A protein surface that mixes oily and charged side chains poses a double problem: a binder must cover the hydrophobic parts closely while leaving the polar groups either a partner or access to water. The target here, a DUF6794 domain-containing protein from an unclassified Xanthomonadaceae bacterium, offers such a site, built mostly from helices. The binder is a nanobody.

Target sequence: MTWPRNVDKAVKRLLETLSAEEQEKIRVIPEDDLAGLHFGLGLWIRNEFGLWRGNRALSDSMCKEIYCHPDDLSGRIIRATWYQLQQQPATPEVP

Starting nanobody: EVQLVESGGGLVRAGGSLRLSCAASLRTFSSKIKLLGWFRQDPGKEREFVAAILRRGDGTSYPDSVKGRFTISKDNARNAVYLQMNNLKPEDTAVYYCAVSKSFNILNLPENYWGQGTQVTVSS

All structures and binding effects here are computed, and none was measured experimentally. Residues are numbered sequentially along each chain, without an antibody numbering scheme. Each step mutates the parent, the best nanobody so far, in its framework or its binding loops, CDR1 to CDR3.

## Step 1: L35I and F104Y

Problem: What do L35I in CDR1 and F104Y in CDR3 do to binding?

Solution: The pair comes out behind in the prediction. In the parent, L35 rests against target G40, while F104 packs on target L18, L41 and W44 and makes a backbone-to-backbone hydrogen bond with L41. The variant has no reliable pose, and either the shifted branch or the added hydroxyl could be responsible.

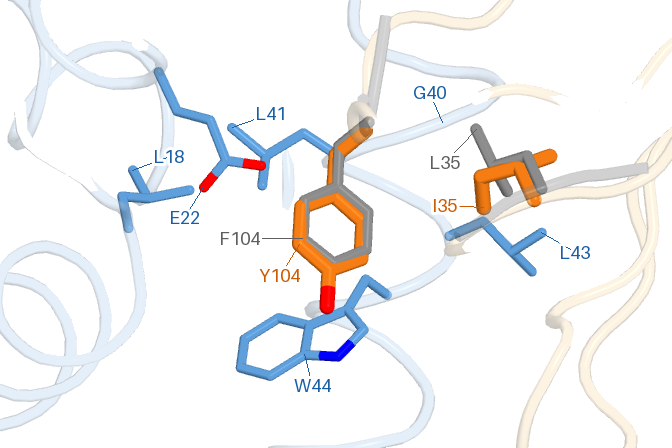
L35I and F104Y near target L18, G40, L41 and W44, with old side chains gray, new ones orange and target residues blue. Only one of the repeated predictions is pictured each time, with dashes for its possible hydrogen bonds; the discussion ignores those that don't recur across predictions.

## Step 2: L35A and F104L

Problem: How do smaller side chains, L35A and F104L, fare?

Solution: Predicted affinity falls, and the binding pose is uncertain. Both mutations remove hydrophobic surface, so they may cover target G40, L41 and W44 less completely.

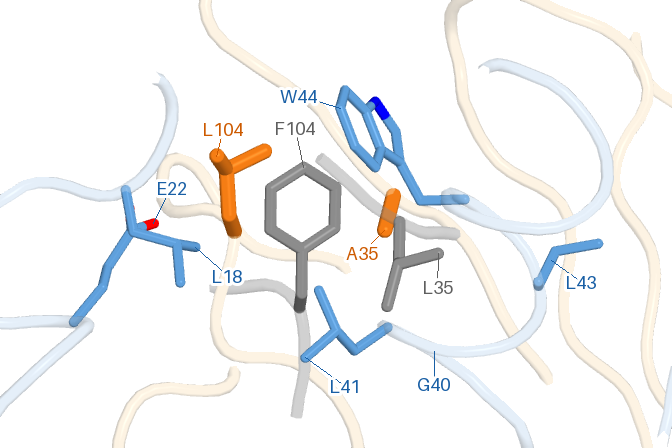
L35A and F104L, overlaid on the parent's pose, near target G40, L41 and W44.

## Step 3: G57S

Problem: What happens when G57S adds a side chain in CDR2?

Solution: It is predicted to strengthen binding and becomes the parent. Glycine made no steady contact, whereas serine hydrogen-bonds to target N47, an amide well suited to a hydroxyl partner. Binder S61 also gains packing against target L43.

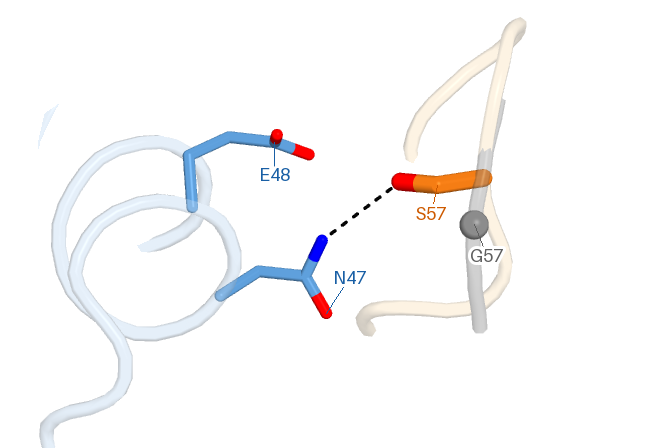
G57S beside target N47 and E48.

## Step 4: S57N and K102S

Problem: What follows from S57N in CDR2 with K102S in CDR3?

Solution: This variant comes out behind in the prediction, with no dependable pose. Asparagine may not reproduce serine's hydrogen bond to target N47. K102 only grazes target E22, but losing its positive charge could also matter.

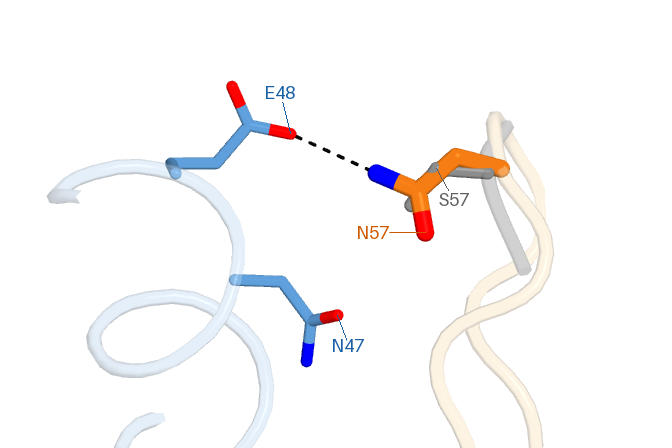
S57N beside target N47 and E48.

## Step 5: K102I and E111Y

Problem: How does CDR3 respond to K102I and E111Y?

Solution: Together they are predicted to weaken binding. The variant cannot be placed confidently, but tyrosine cannot form the salt bridge that E111 makes with target K25, and isoleucine offers no charge to target E22. Either loss may contribute.

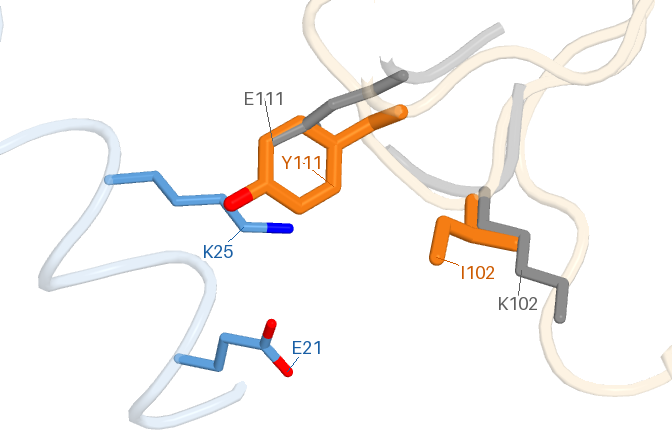
K102I and E111Y near target E21 and K25.

## Step 6: F104R and E111L

Problem: What do F104R and E111L, both in CDR3, bring?

Solution: Predicted affinity falls sharply, and no clear pose emerges. Arginine puts a charge where a ring met the target's hydrophobic L18, L41 and W44, while leucine removes the charge that paired with target K25. Both are plausible costs.

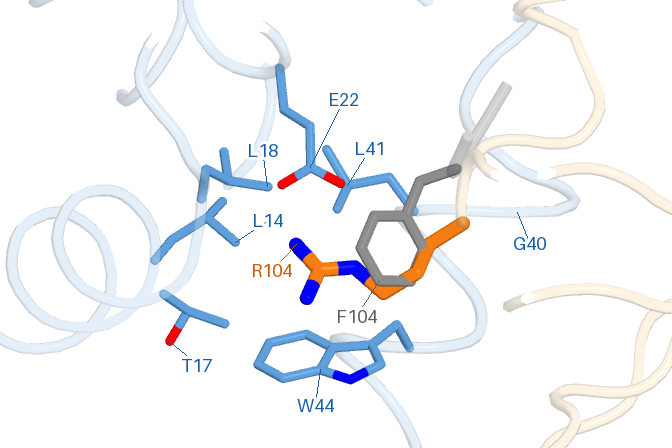
F104R, overlaid on the parent's pose, near target L18, L41 and W44.

## Step 7: F104E

Problem: What does a negative charge, F104E, do in CDR3?

Solution: It comes out far behind in the prediction, without a trustworthy pose. A carboxylate is costly to strip of water, and the target's L18, G40, L41 and W44, which met the ring, probably offer little in return.

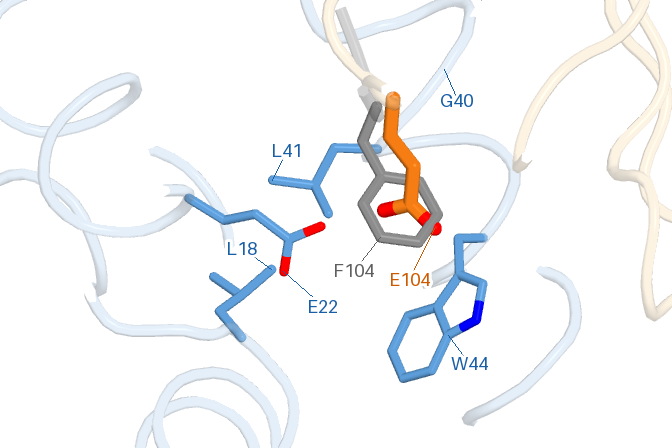
F104E, overlaid on the parent's pose, near target L18, L41 and W44.

## Step 8: G59D and L107I

Problem: How does G59D in CDR2 combine with L107I in CDR3?

Solution: The combination is predicted to weaken binding greatly, and its placement is unresolved. G59 brushes target L43 and N47, and L107 lies against target G36. A charge beside leucine may be unwelcome, or isoleucine's branch may fit poorly against the helix.

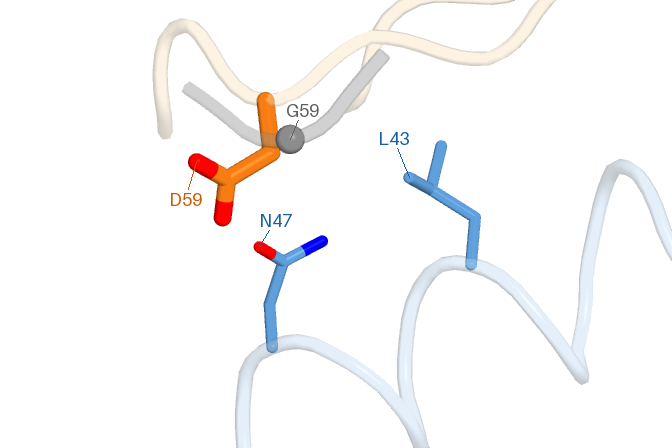
G59D beside target L43 and N47.

## Step 9: E111W

Problem: What comes of a large aromatic, E111W, in CDR3?

Solution: Predicted affinity falls steeply. With no reliable pose, the likeliest explanation is the loss of the salt bridge to target K25, perhaps compounded by tryptophan's bulk. The earlier uncharged replacements here fit that reading, though each had a companion mutation.

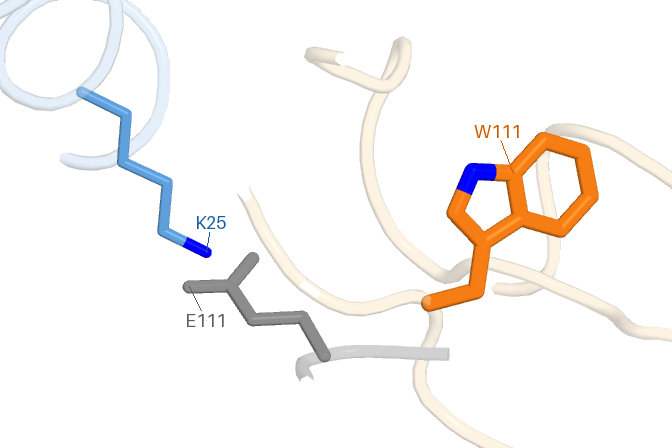
E111W, overlaid on the parent's pose, beside target K25.

## Step 10: L54T

Problem: How does L54T affect CDR2?

Solution: The variant lands far behind in the prediction and has no settled pose. L54 packs against target L43, W44 and N47 at once. Threonine is shorter and more polar, so it probably cannot fill that space.

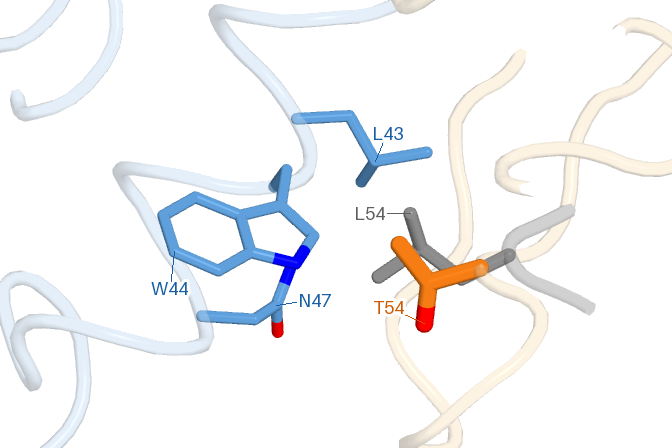
L54T near target L43, W44 and N47.

## Step 11: S57R and F104V

Problem: What is the effect of S57R in CDR2 with F104V in CDR3?

Solution: A large fall in predicted affinity follows, with the pose left in doubt. Arginine may be too long to take over serine's bond to target N47, and valine too small to cover target L41 and W44.

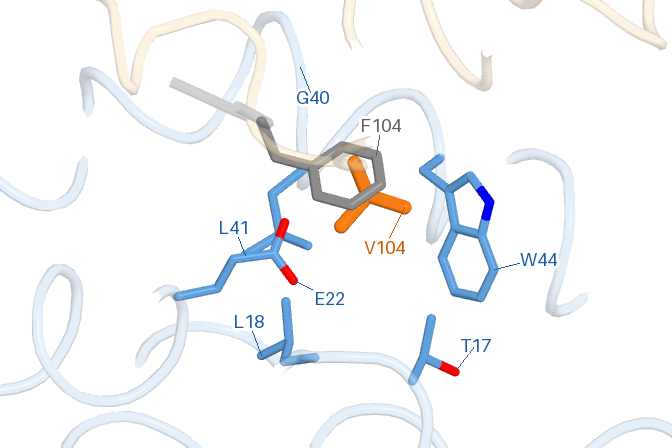
F104V near target L18, L41 and W44.

## Step 12: G59A and S103T

Problem: What do two added methyl groups, G59A in CDR2 and S103T in CDR3, achieve?

Solution: Predicted affinity rises, and both are carried forward. A59 packs on target L43 and N47, which glycine only brushed. T103 lightly touches target E22, where serine had no steady contact. The closer packing at 59 is a plausible cause, but neither mutation is tested alone.

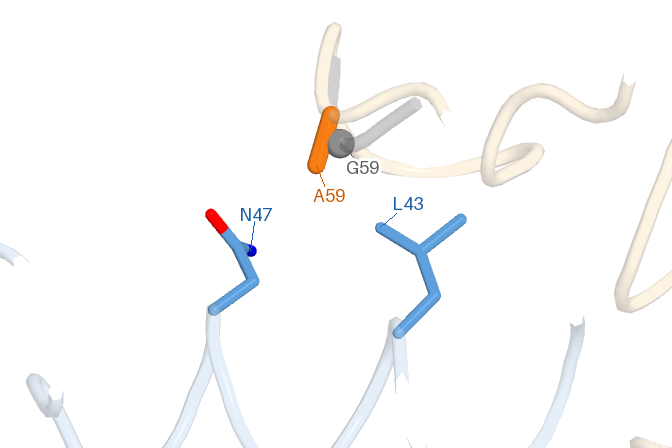
G59A beside target L43 and N47.

## Step 13: A59T and F104W

Problem: How do larger side chains, A59T in CDR2 and F104W in CDR3, fare?

Solution: They come out far behind in the prediction, with no convincing pose. Threonine may crowd target L43 and N47, where alanine packed, or tryptophan may overfill the space by target L41 and W44.

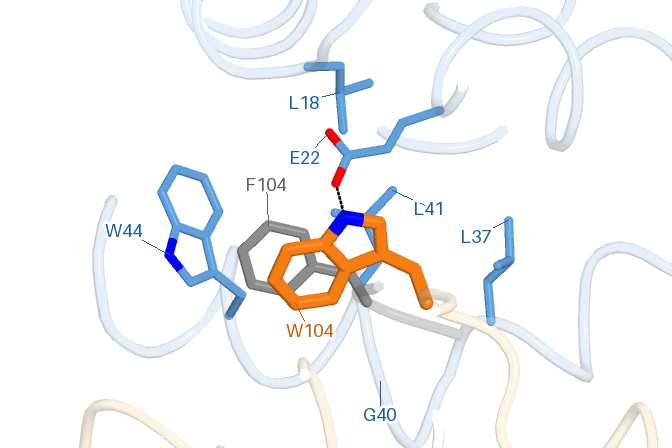
F104W near target L18, L41 and W44.

## Step 14: S61D

Problem: What does S61D do in CDR2?

Solution: It comes out ahead in the prediction and becomes the parent. Aspartate keeps serine's packing on target F39 and L43 and gives up its hydrogen bond to the F39 backbone. It gains a hydrogen bond to target H38 and a salt bridge with target R46, which apparently outweigh any repulsion from the target's nearby D71.

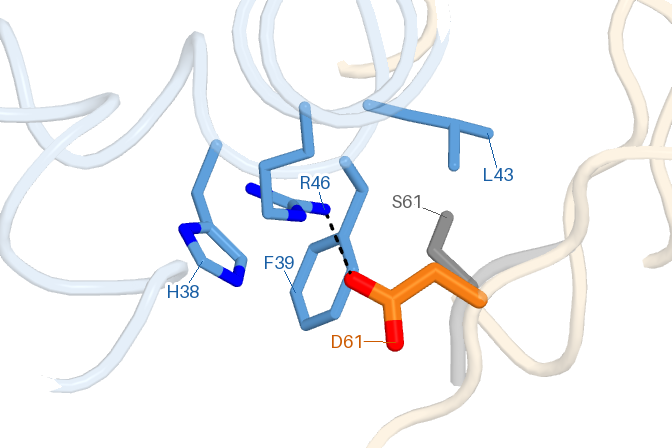
S61D among target H38, F39, L43 and R46.

## Step 15: T60S

Problem: Does removing a methyl group in CDR2, with T60S, matter?

Solution: Predicted affinity is about unchanged, and the parent stays. Threonine and serine both only skim target L43. Binder A59 loses its packing on that leucine, at no evident cost.

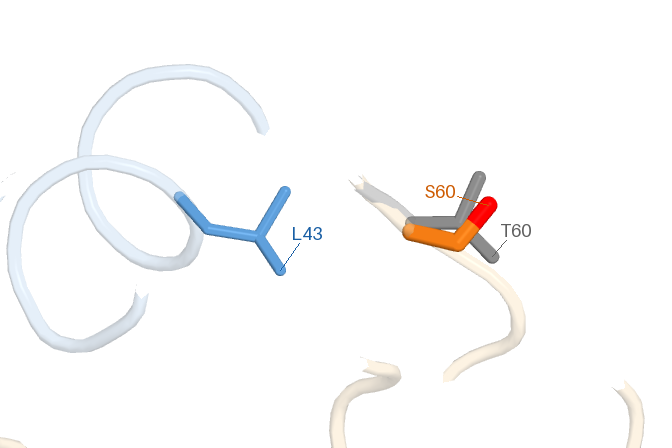
T60S beside target L43.

## Step 16: L35V and L54T

Problem: What happens with L35V in CDR1 and L54T in CDR2?

Solution: The pair is predicted to weaken binding severely and yields no dependable pose. Both shorten leucines that pack on the target, L35 on G40 and L54 on L43, W44 and N47. L54T alone was similarly costly in step 10, so valine's share is unknown.

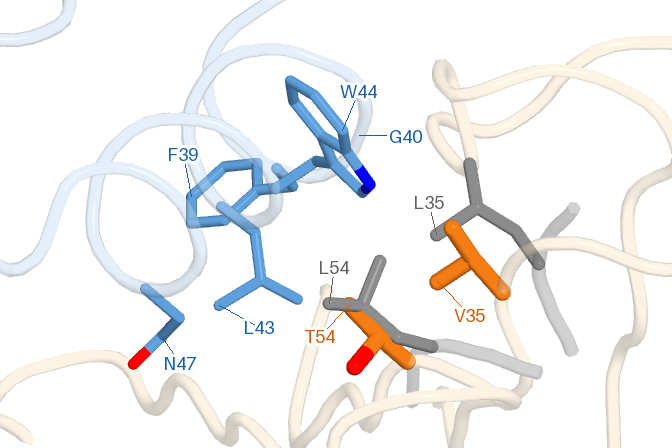
L35V and L54T near target G40, L43, W44 and N47.

## Step 17: F104Y

Problem: What does F104Y do by itself in CDR3?

Solution: Predicted affinity falls. Tyrosine keeps the packing on target L18, L41 and W44 and the backbone bond to L41, and even adds a hydrogen bond to W44. The contacts do not explain the loss, though removing water from the hydroxyl may cost more than the new bond returns.

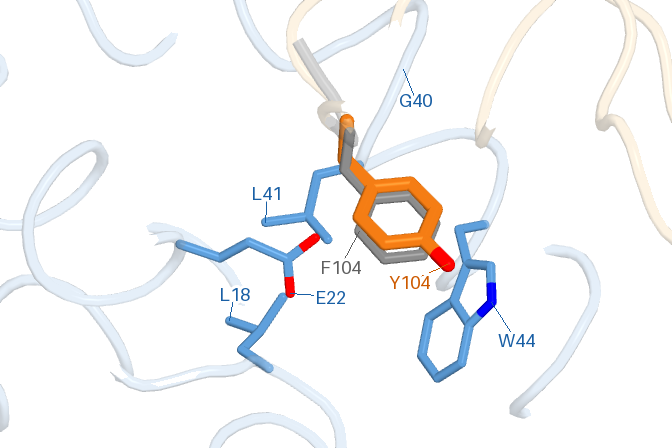
F104Y near target L18, L41 and W44.

## Step 18: N108D and N112L

Problem: How do N108D and N112L change CDR3?

Solution: They are predicted to strengthen binding, and both are kept. Neither asparagine had a steady contact. D108 now forms a salt bridge with target K25, while L112 still has no steady partner. Elsewhere, binder T103 packs on target E22 and binder I106 on target F39. Binder F104 loses its packing on target L18 but gains a backbone hydrogen bond to E22. The salt bridge is an appealing explanation, but the two mutations' effects cannot be separated.

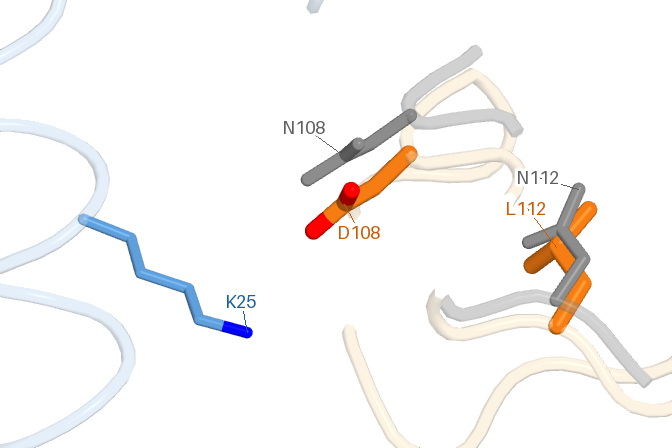
N108D and N112L, with target K25.

## Step 19: A52T

Problem: What does A52T contribute in CDR2?

Solution: The variant comes out about level in the prediction, so the parent stays. Alanine grazes target F39 and L43, and threonine packs on F39, but the closer contact brings no clear gain.

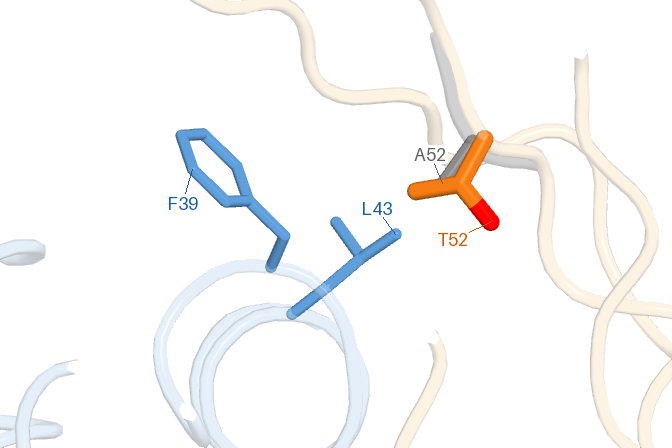
A52T near target F39 and L43.

## What this target wants from a binder

The best design is the one from step 18, carrying G57S, G59A, S61D, S103T, N108D and N112L. It comes out far ahead of the start in the prediction, and its interface is modelled with confidence.

Final nanobody: EVQLVESGGGLVRAGGSLRLSCAASLRTFSSKIKLLGWFRQDPGKEREFVAAILRRSDATDYPDSVKGRFTISKDNARNAVYLQMNNLKPEDTAVYYCAVSKTFNILDLPELYWGQGTQVTVSS

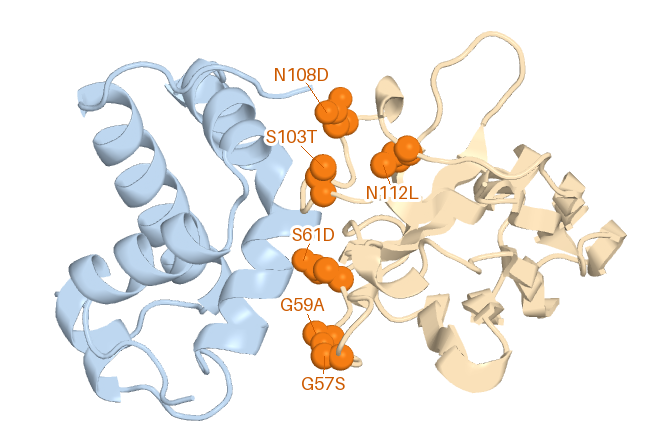
The final complex, with the target pale blue, the binder pale orange and side chains that differ from the start as orange spheres.

The predictions favor a closely fitted hydrophobic center. Binder F104 covers target L41 and W44, and no replacement tried comes out ahead, not even tyrosine. Binder L54 spans target L43, W44 and N47. Binder L35 and L107 lie over target G40 and G36, though they were only changed alongside other residues. Binder framework F49 and CDR3 I106 meet target F39, and binder N105 meets target L37.

Around that center, the predictions favor small side chains and matched charges on the binder: serine at 57 for target N47, alanine at 59 by target L43, aspartate at 61 for target H38 and R46, and acidic residues at 108 and 111 for target K25. Alanine 59 and aspartate 108 each arrived with a second mutation, so their individual value is less certain. Binder positions 52 and 60 tolerate the small changes tried.

The predictions argue against putting charge or a hydroxyl at 104, swapping leucine 54 for something short and polar, or replacing the acid at 111 with a hydrophobic side chain.